The site on the flagellar protein FlgN poses a problem of mixed chemistry. Its helices present a long stretch of hydrophobic side chains interspersed with acidic and basic ones, so a binder must cover nonpolar surface while accommodating charges that are costly to take out of water. The binder here is a helical miniprotein of 64 residues. All structures and binding outcomes below are computed predictions, untested by experiment.

Target sequence: MTKPNQTPKLNAPGARLHSLVDQAQLLMDQLTVLSDGQSEAIEGGDVAQIIEIVSKRDPIVHGLVNIGEEIGAFIEDPEMIAKVSDDERSKAMRRIASIEHAMKRLRERDAQDQIQMKVTRDAMAEQLSNMGTNQSALRAYSGRPSTPNPILQDRQG

Starting binder: MSAAMRELLRRLRESGMPPEDQAFEFLDSLSRFQRDAIRRAERRFRLLRAVLSGEGPDALRRAR

Modelled complex:
Amino acid sequence: MTKPNQTPKLNAPGARLHSLVDQAQLLMDQLTVLSDGQSEAIEGGDVAQIIEIVSKRDPIVHGLVNIGEEIGAFIEDPEMIAKVSDDERSKAMRRIASIEHAMKRLRERDAQDQIQMKVTRDAMAEQLSNMGTNQSALRAYSGRPSTPNPILQDRQG
Amino acid sequence: MSAAMRELLRRLRESGMPPEDQAFEFLDSLSRFQRDAIRRAERRFRLLRAVLSGEGPDALRRAR
Repeated sequence: MTKPNQTPKLNAPGARLHSLVDQAQLLMDQLTVLSDGQSEAIEGGDVAQIIEIVSKRDPIVHGLVNIGEEIGAFIEDPEMIAKVSDDERSKAMRRIASIEHAMKRLRERDAQDQIQMKVTRDAMAEQLSNMGTNQSALRAYSGRPSTPNPILQDRQG
Repeated sequence: MSAAMRELLRRLRESGMPPEDQAFEFLDSLSRFQRDAIRRAERRFRLLRAVLSGEGPDALRRAR
């Protein structure tokens, strides 16, 4: 045991932990910026901008879910947890708490944004009508309805 | 654009709704989906922090 500061290996648990936290922090920073823009666009009734921002958020949210799955695997391996040094633990715990607070704040903002969308619905309905003819995520030719279908999204999580 | 978003748009297009209703339902559905996904990720981070605090096996048992 003669090299305490060597470059992390693929199976170095402390390096793996901080890599997951690094990736999550980057995604949360990006998501927070987009969410600031989303709230502003909703207040202004700018539906095209809202759709653009929600579409840009989607891959970031998927990235967070994927990191969450990798965290689950990390937690369930007691040998991995045991190999994380006390210093690495302490640093990671502070960073993780910050990320948790940001996620909670973001969920609360998203809930407020959803309420605001309903409040400004008349203005949004006019913009949505213009968007359907001017093409966005709802192209005019593809926005012409033919048959109702339930929403495909997994709402149960 | 994710496959889930494309499928949602396809189903809304086939729904018979006016275009403005389709766009509102699109935004509402995606907002709920993304918020739920963030909540799931948040729970994973909370559990990780509990485990790292020295409550490893106990934290996992309590999380069940």

The binder meets the target mainly through its second helix. At one end, its F24 and L27 lie against target M117. In the middle, its Q34, R35 and E42 make polar contacts, and toward the other end its F45, L48 and L52 meet largely nonpolar residues.

Each trial makes replacements in the reference, meaning the best design so far, which is initially the starting binder. Target residues are always labelled as such; all others belong to the binder.

## Trial 1: positions 16 and 34

With G16→M and Q34→Y, predicted affinity seems about the same as the reference's. Q34 hydrogen-bonds to target R57 and the backbone of target V54. Tyrosine instead lies against target R57 and bonds to target D58, plausibly an even exchange. Loop position 16 has no stable contact either way.

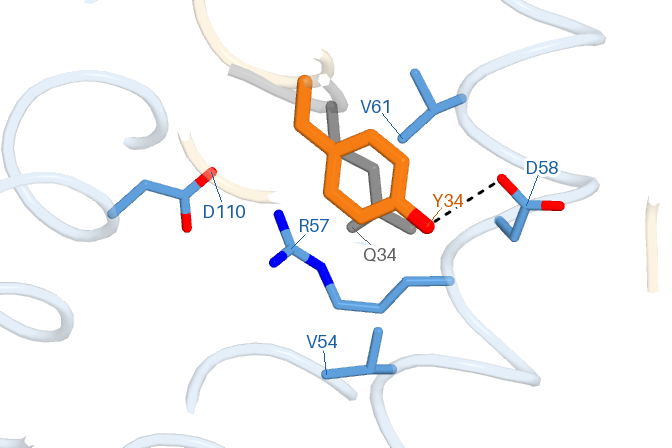
Q34→Y, with the old side chain gray, the new one orange, and target residues including V54, R57, D58 and V61 blue. Dashes in these pictures mark polar contacts in a single prediction; the description keeps to bonds found in a majority of the models.

## Trial 2: positions 4 and 12

For A4→G and L12→N, the computed verdict is an equivalent binder. Both replacements generally weaken helices, but these first-helix positions make no lasting contact with the target before or after, which may explain the indifference.

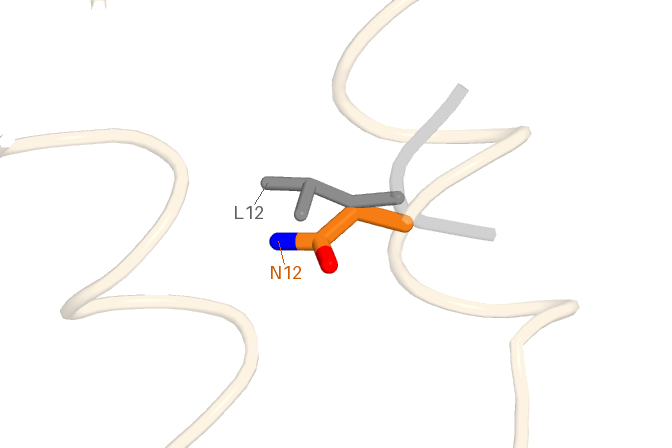
L12→N, with the old binder laid onto the new pose and no target residue near enough to draw.

## Trial 3: positions 8, 33 and 45

Against the target, the variant with L8→Y, F33→T and F45→R is predicted to perform far worse than the reference. No reliable bound arrangement emerges, so only the old contacts offer clues. L8 is off the interface and F33 only grazes it, whereas F45 nestles among target A24, I67, I71, I96, I99 and M103. Putting a charge into that oily pocket is the likeliest cause, though it is not tested alone.

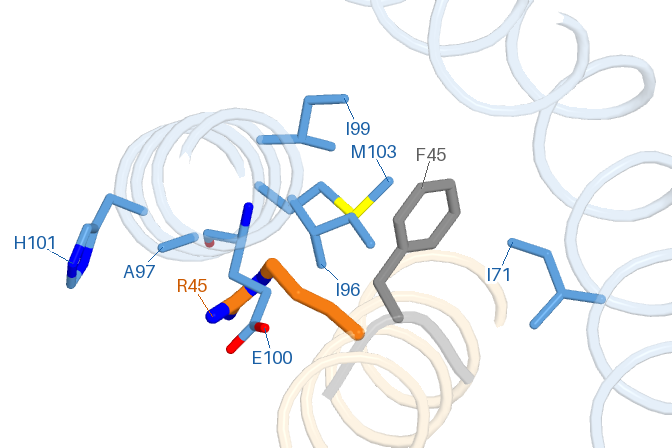
F45→R, with the variant laid onto the earlier pose, near target I71, I96, I99 and M103.

## Trial 4: positions 15, 42 and 47

With S15→T, E42→Y and L47→P, modelled affinity is far lower than the reference's. Position 15 is marginal to the interface. Y42 rests on target E100 and M103 but forfeits the salt bridge to target R107, while P47 loses contact with target I75, and the binder shifts. Proline lacks the backbone hydrogen that a helix needs, so distortion of the main binding helix is a reasonable suspect.

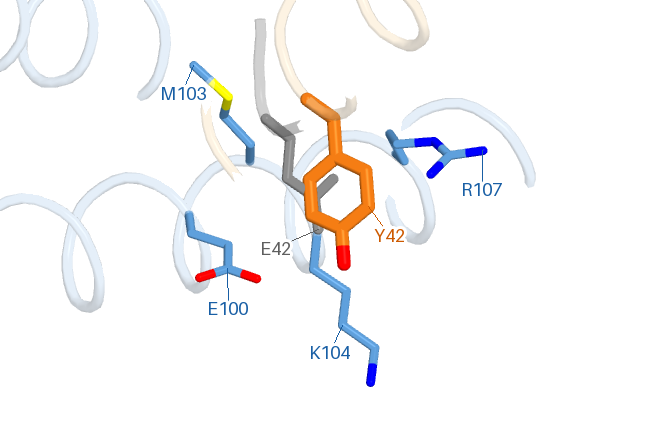
E42→Y beside target E100, M103, K104 and R107.

## Trial 5: positions 13, 33 and 48

The prediction for R13→V, F33→H and L48→M is a comparable binder. Methionine keeps leucine's contacts with target I71, I75 and I96, and trades target L17 for target G72, suggesting that a flexible hydrophobic side chain can serve here. The binder moves, and the backbone hydrogen bond between L52 and target R89 disappears without evident cost. Positions 13 and 33 make little or no contact.

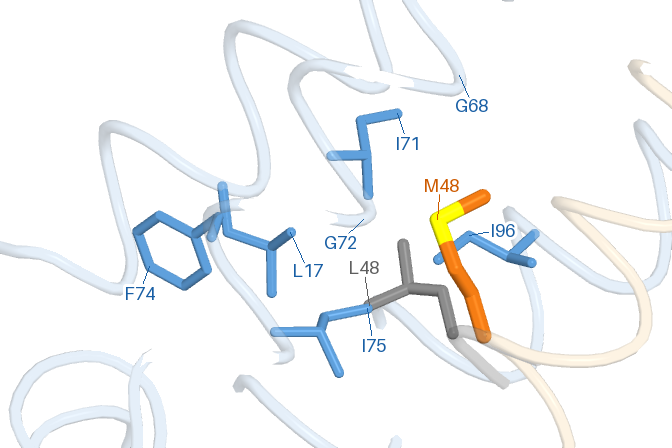
L48→M among target L17, I71, G72, I75 and I96.

## Trial 6: positions 17, 33 and 42

The variant carrying M17→L, F33→E and E42→L is expected to perform on par with the reference. In a shifted pose, L42 gives up the salt bridge to target R107 and lies against target E100, M103 and K104. Even charged side chains have nonpolar stems, and covering them may offset the lost bridge. Neither of the other new residues holds a contact.

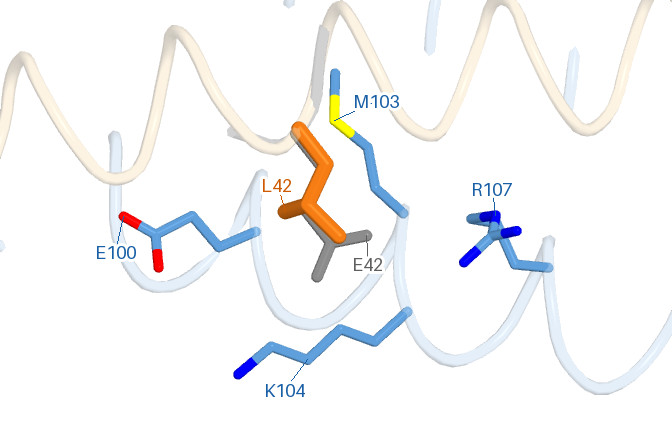
E42→L with target E100, M103, K104 and R107.

## Trial 7: positions 28, 34 and 52

After D28→E, Q34→N and L52→Q, computed affinity falls far below the reference's. The longer E28 loses the hydrogen bond to target Q114, and the shorter N34 loses those to target V54 and R57. Q52 retains target M93 but lets go of target L17 and R89, and nearby hydrophobic contacts loosen as the binder shifts. With losses in separate regions, no single replacement can be blamed.

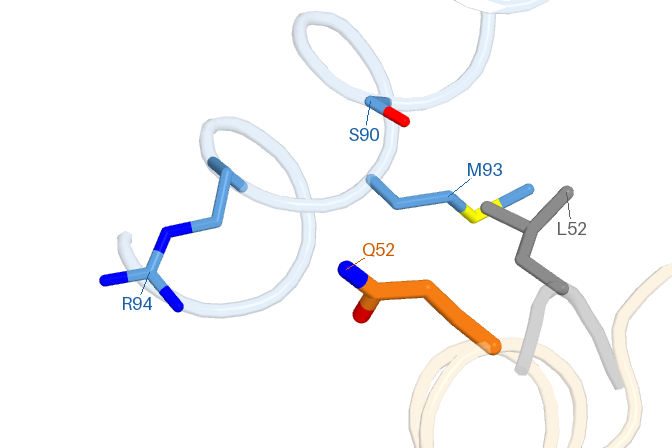
L52→Q, with the old binder laid onto the new pose, near target S90, M93 and R94.

## Trial 8: positions 17, 46 and 52

For M17→Y, R46→K and L52→E, the predicted verdict is a severely impaired binder. Position 17 stays off the interface, and K46 preserves the contact with target E100. E52 gains a salt bridge to target R89, yet the pose shifts: positions 48 and 52 both lose target L17, L47 loses target I75, and F45 loses target I67. The same losses accompany Q52, which suggests that position 52 needs a hydrophobic side chain to seat this end of the helix.

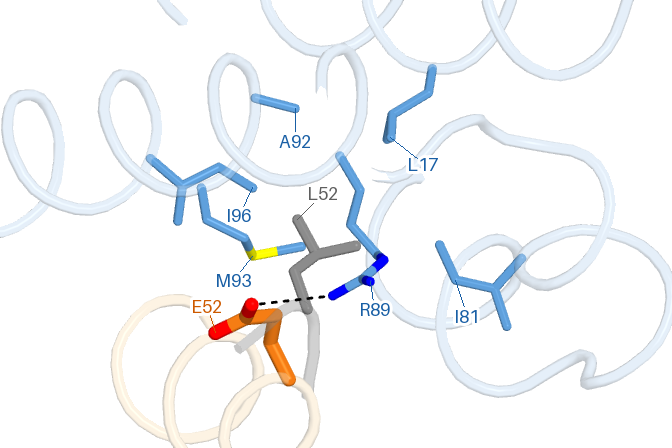
L52→E among target L17, I81, R89 and M93.

## Trial 9: positions 9, 30 and 42

The L9→I, L30→F and E42→I variant performs about as well as the reference in the prediction. F30 keeps target V54 and also reaches target D58, while position 9 stays out of contact. I42 leans on target M103 and K104, further evidence that the salt bridge from position 42 is dispensable.

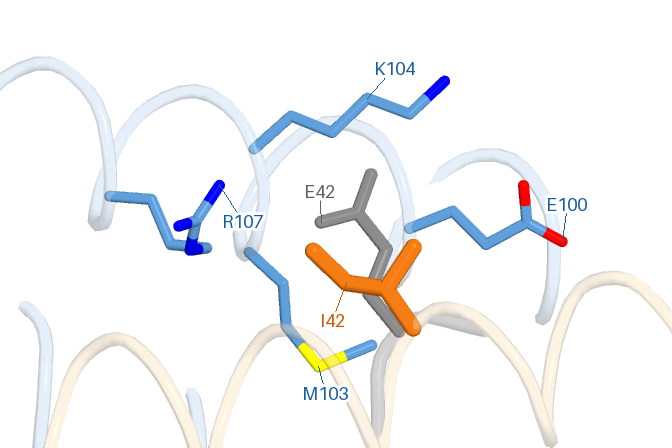
E42→I next to target E100, M103, K104 and R107.

## Trial 10: positions 24, 35 and 42

With F24→W, R35→D and E42→L, predicted affinity is higher than the reference's. The pose shifts, and tryptophan's larger ring adds target V47 and T120 while keeping target M117 and R121. R35 lay against target R107, positive beside positive; D35 forms a salt bridge with it, though the hydrogen bond to target Q114 goes. L42 again covers target E100, M103 and K104.

Both the wider packing and the charge reversal could help, and this trial cannot separate them. All three replacements are carried forward into the new reference.

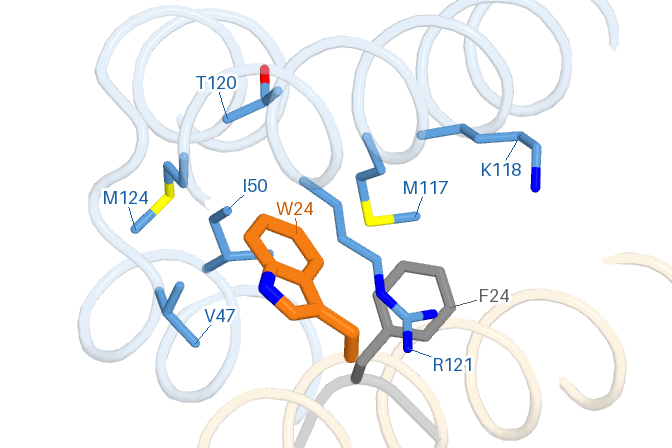
F24→W among target V47, M117, T120 and R121.

## Trial 11: positions 37 and 44

A37→L with R44→A is computed to give a binder equivalent to the new reference. Leucine reaches target V61, H62 and V65, a surface that alanine hardly brushes, but the added contact brings no clear benefit. A44 still meets target G68, so arginine's length and charge appear unnecessary there.

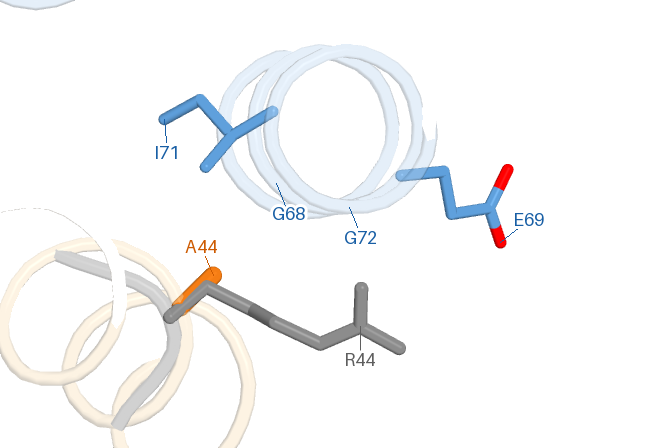
R44→A opposite target G68, E69, I71 and G72.

## Trial 12: positions 2, 5 and 56

Against the target, the S2→T, M5→P and G56→S variant is predicted to match the reference. T2 gains a hydrogen bond to target D58 and touches target H62, P5 keeps the contact with target D58, and loop position 56 stays clear. Proline is probably tolerated here because it sits near the start of the first helix, outside the main binding helix.

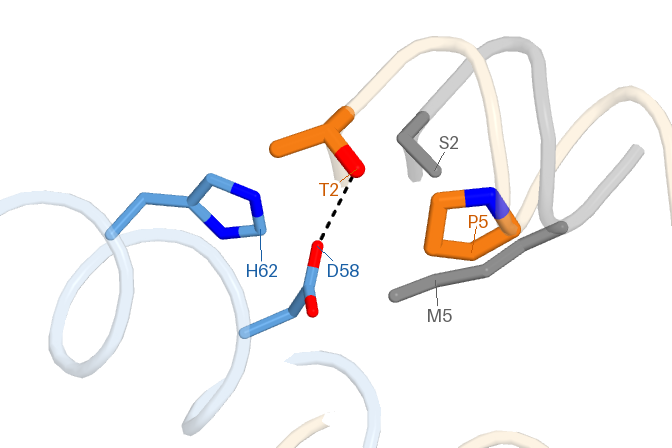
S2→T and M5→P near target D58 and H62.

## Trial 13: positions 2, 40 and 44

With S2→D, R40→H and R44→Y, modelled affinity is essentially unchanged. D2 has no persistent contact, and H40, like the arginine, only skims target V65. Y44 spreads from target G68 onto target E69 and G72, while F45 loses target I67. Position 44 thus seems to accept both small and large side chains.

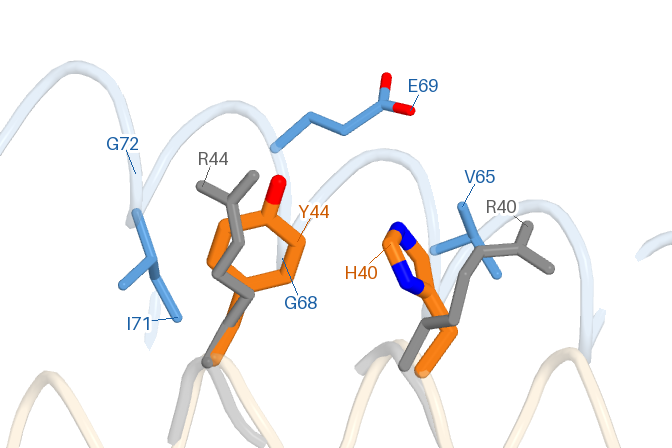
R44→Y and R40→H along target V65, G68, E69 and G72.

## Trial 14: positions 49 and 63

For R49→E and A63→R, the computed verdict is an equivalent binder. R49 lies across target M93, I96 and A97 and forms a salt bridge with target E100. Glutamate gives all this up and places a negative charge near target E100. Position 63 makes no contact, and although L52 gains packing against target R89, the contacts do not explain why the change costs so little.

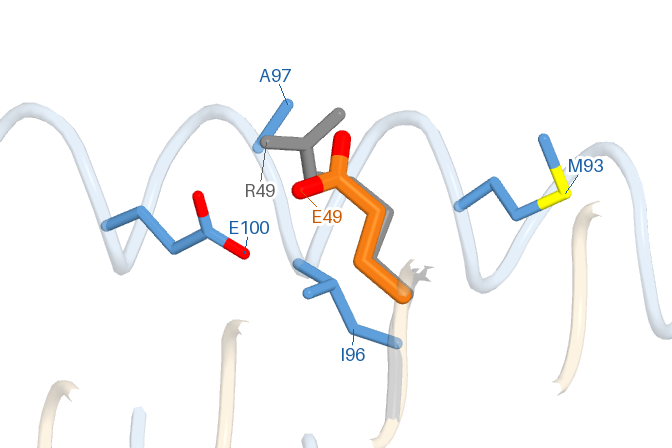
R49→E beside target M93, I96, A97 and E100.

## Trial 15: positions 45, 47 and 48

The variant with F45→D, L47→Q and L48→F is expected to perform worse than the reference. D45 retains target I96 and M103 but loses target A24, I67, I71 and I99, and sits against the like-charged target E100. Q47 leaves target I75, whereas F48 keeps much of leucine's packing. As in trial 3, replacing the ring at 45 with a charge is a likely cause, though the other replacements may contribute.

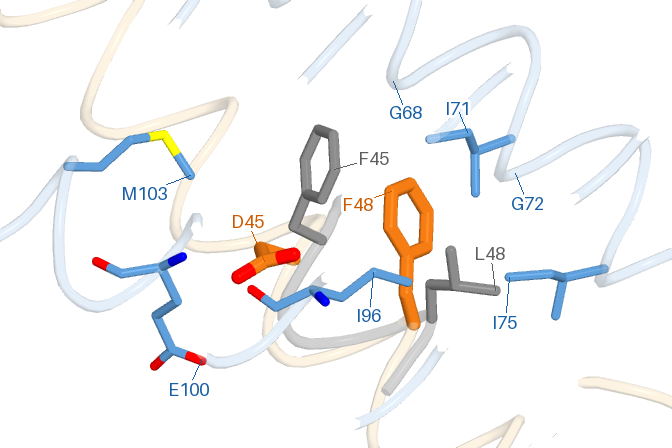
F45→D and L48→F among target I71, I75, I96, E100 and M103.

## Trial 16: positions 40 and 48

With R40→Y and L48→Y, predicted affinity stays level with the reference's. Y40 rests on target V65 and hydrogen-bonds to target E69. Y48 bonds to the backbone of target G68 and keeps target I71 and I75, but loses target L17 and I96. Gains and losses may roughly cancel.

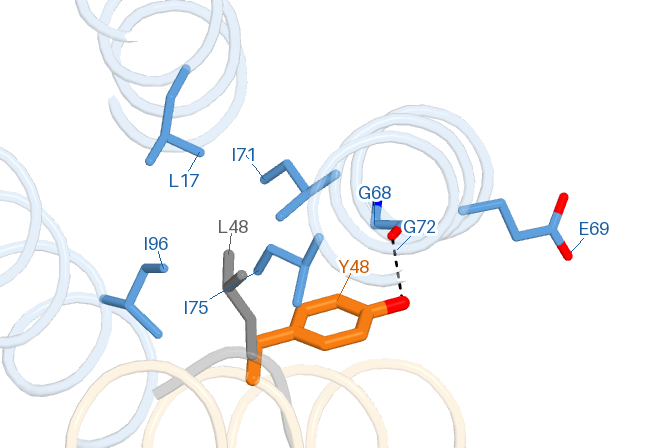
L48→Y with target L17, G68, I71, I75 and I96.

## Trial 17: positions 5, 24 and 63

The prediction for M5→A, W24→F and A63→R is a comparable binder. A5 scarcely reaches target D58, and position 63 remains out of contact. F24 loses target V47 and T120 but picks up target Y141, and the salt bridge from E25 to target R121 breaks. That phenylalanine can return so cheaply hints that tryptophan is not the main source of the gain in trial 10.

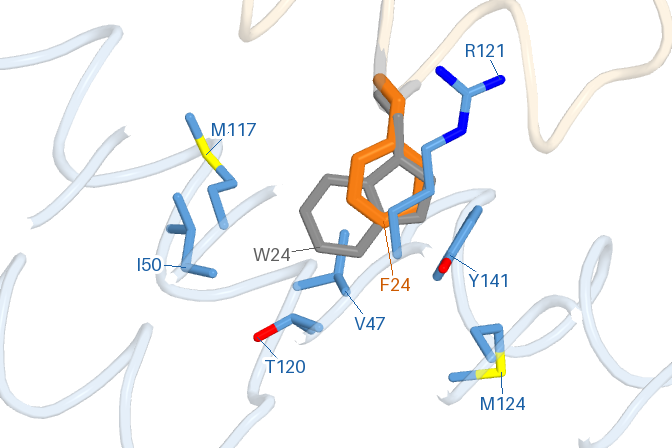
W24→F near target V47, M117, T120, R121 and Y141.

## Trial 18: positions 5, 23 and 47

The M5→N, A23→I and L47→I variant is modelled as performing on par with the reference. N5 hydrogen-bonds to target D58 and I23 settles onto target I51, while E25 loses its bridge to target R121. I47 maintains the contact with target I75 that proline and glutamine lose, consistent with a preference for an aliphatic side chain there.

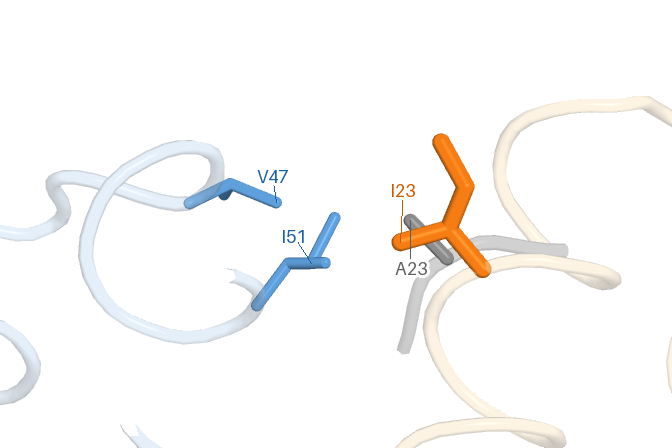
A23→I beside target V47 and I51.

## Trial 19: positions 27 and 53

With L27→I and S53→A, computed affinity is higher than the reference's. I27 keeps target I50, I51 and M117 but loses target V54, A53 touches target M93 as serine does, and Q34 gains packing against target R57. These small differences do not readily explain the gain. Alanine favors helices and may suit a methionine neighbour better, but neither replacement is tested alone. Both are carried forward.

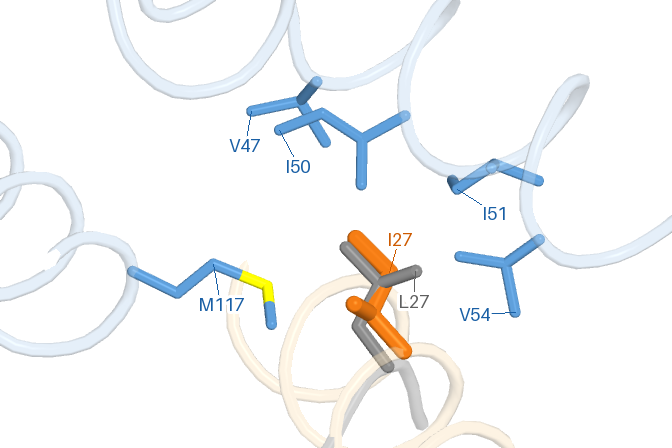
L27→I among target I50, I51, V54 and M117.

## The resulting design

The best design overall is that of trial 19, which differs from the start by F24→W, L27→I, R35→D, E42→L and S53→A. It is predicted to bind better than the starting binder, with a confidently modelled interface.

Final sequence: MSAAMRELLRRLRESGMPPEDQAWEFIDSLSRFQDDAIRRALRRFRLLRAVLAGEGPDALRRAR

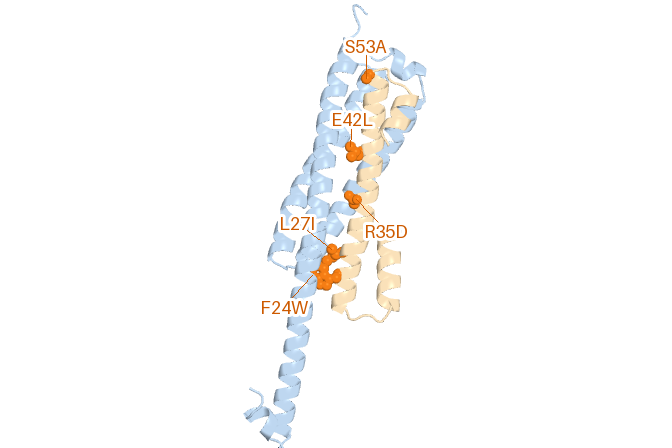
The whole final complex, with the target pale blue, the binder pale orange, and side chains that differ from the start as orange spheres.

For FlgN, the predictions favor a continuous helix with hydrophobic anchors toward both ends. At one end, they favor phenylalanine at 45, leucine at 52, a sizeable hydrophobic or aromatic residue at 48, and leucine or isoleucine at 47. At the other, an aromatic ring at 24 and a branched aliphatic residue at 27 cover the patch around target M117. Isoleucine at 27 is favored jointly with alanine at 53.

Between the anchors, the favored arrangement has a hydrogen-bonding residue at 34, aspartate at 35 facing target R107, and nonpolar residues at 38 and 42, although 38 is never varied and 35 never changed alone. Extra contacts from positions 37, 40 and 44 or from the first helix bring no clear predicted benefit. The changes to avoid, each inferred from trials with several replacements, are a charge at 45, a polar or charged residue at 52, a proline within the binding helix, and possibly the loss of the hydrogen bonds from 28 and 34 together.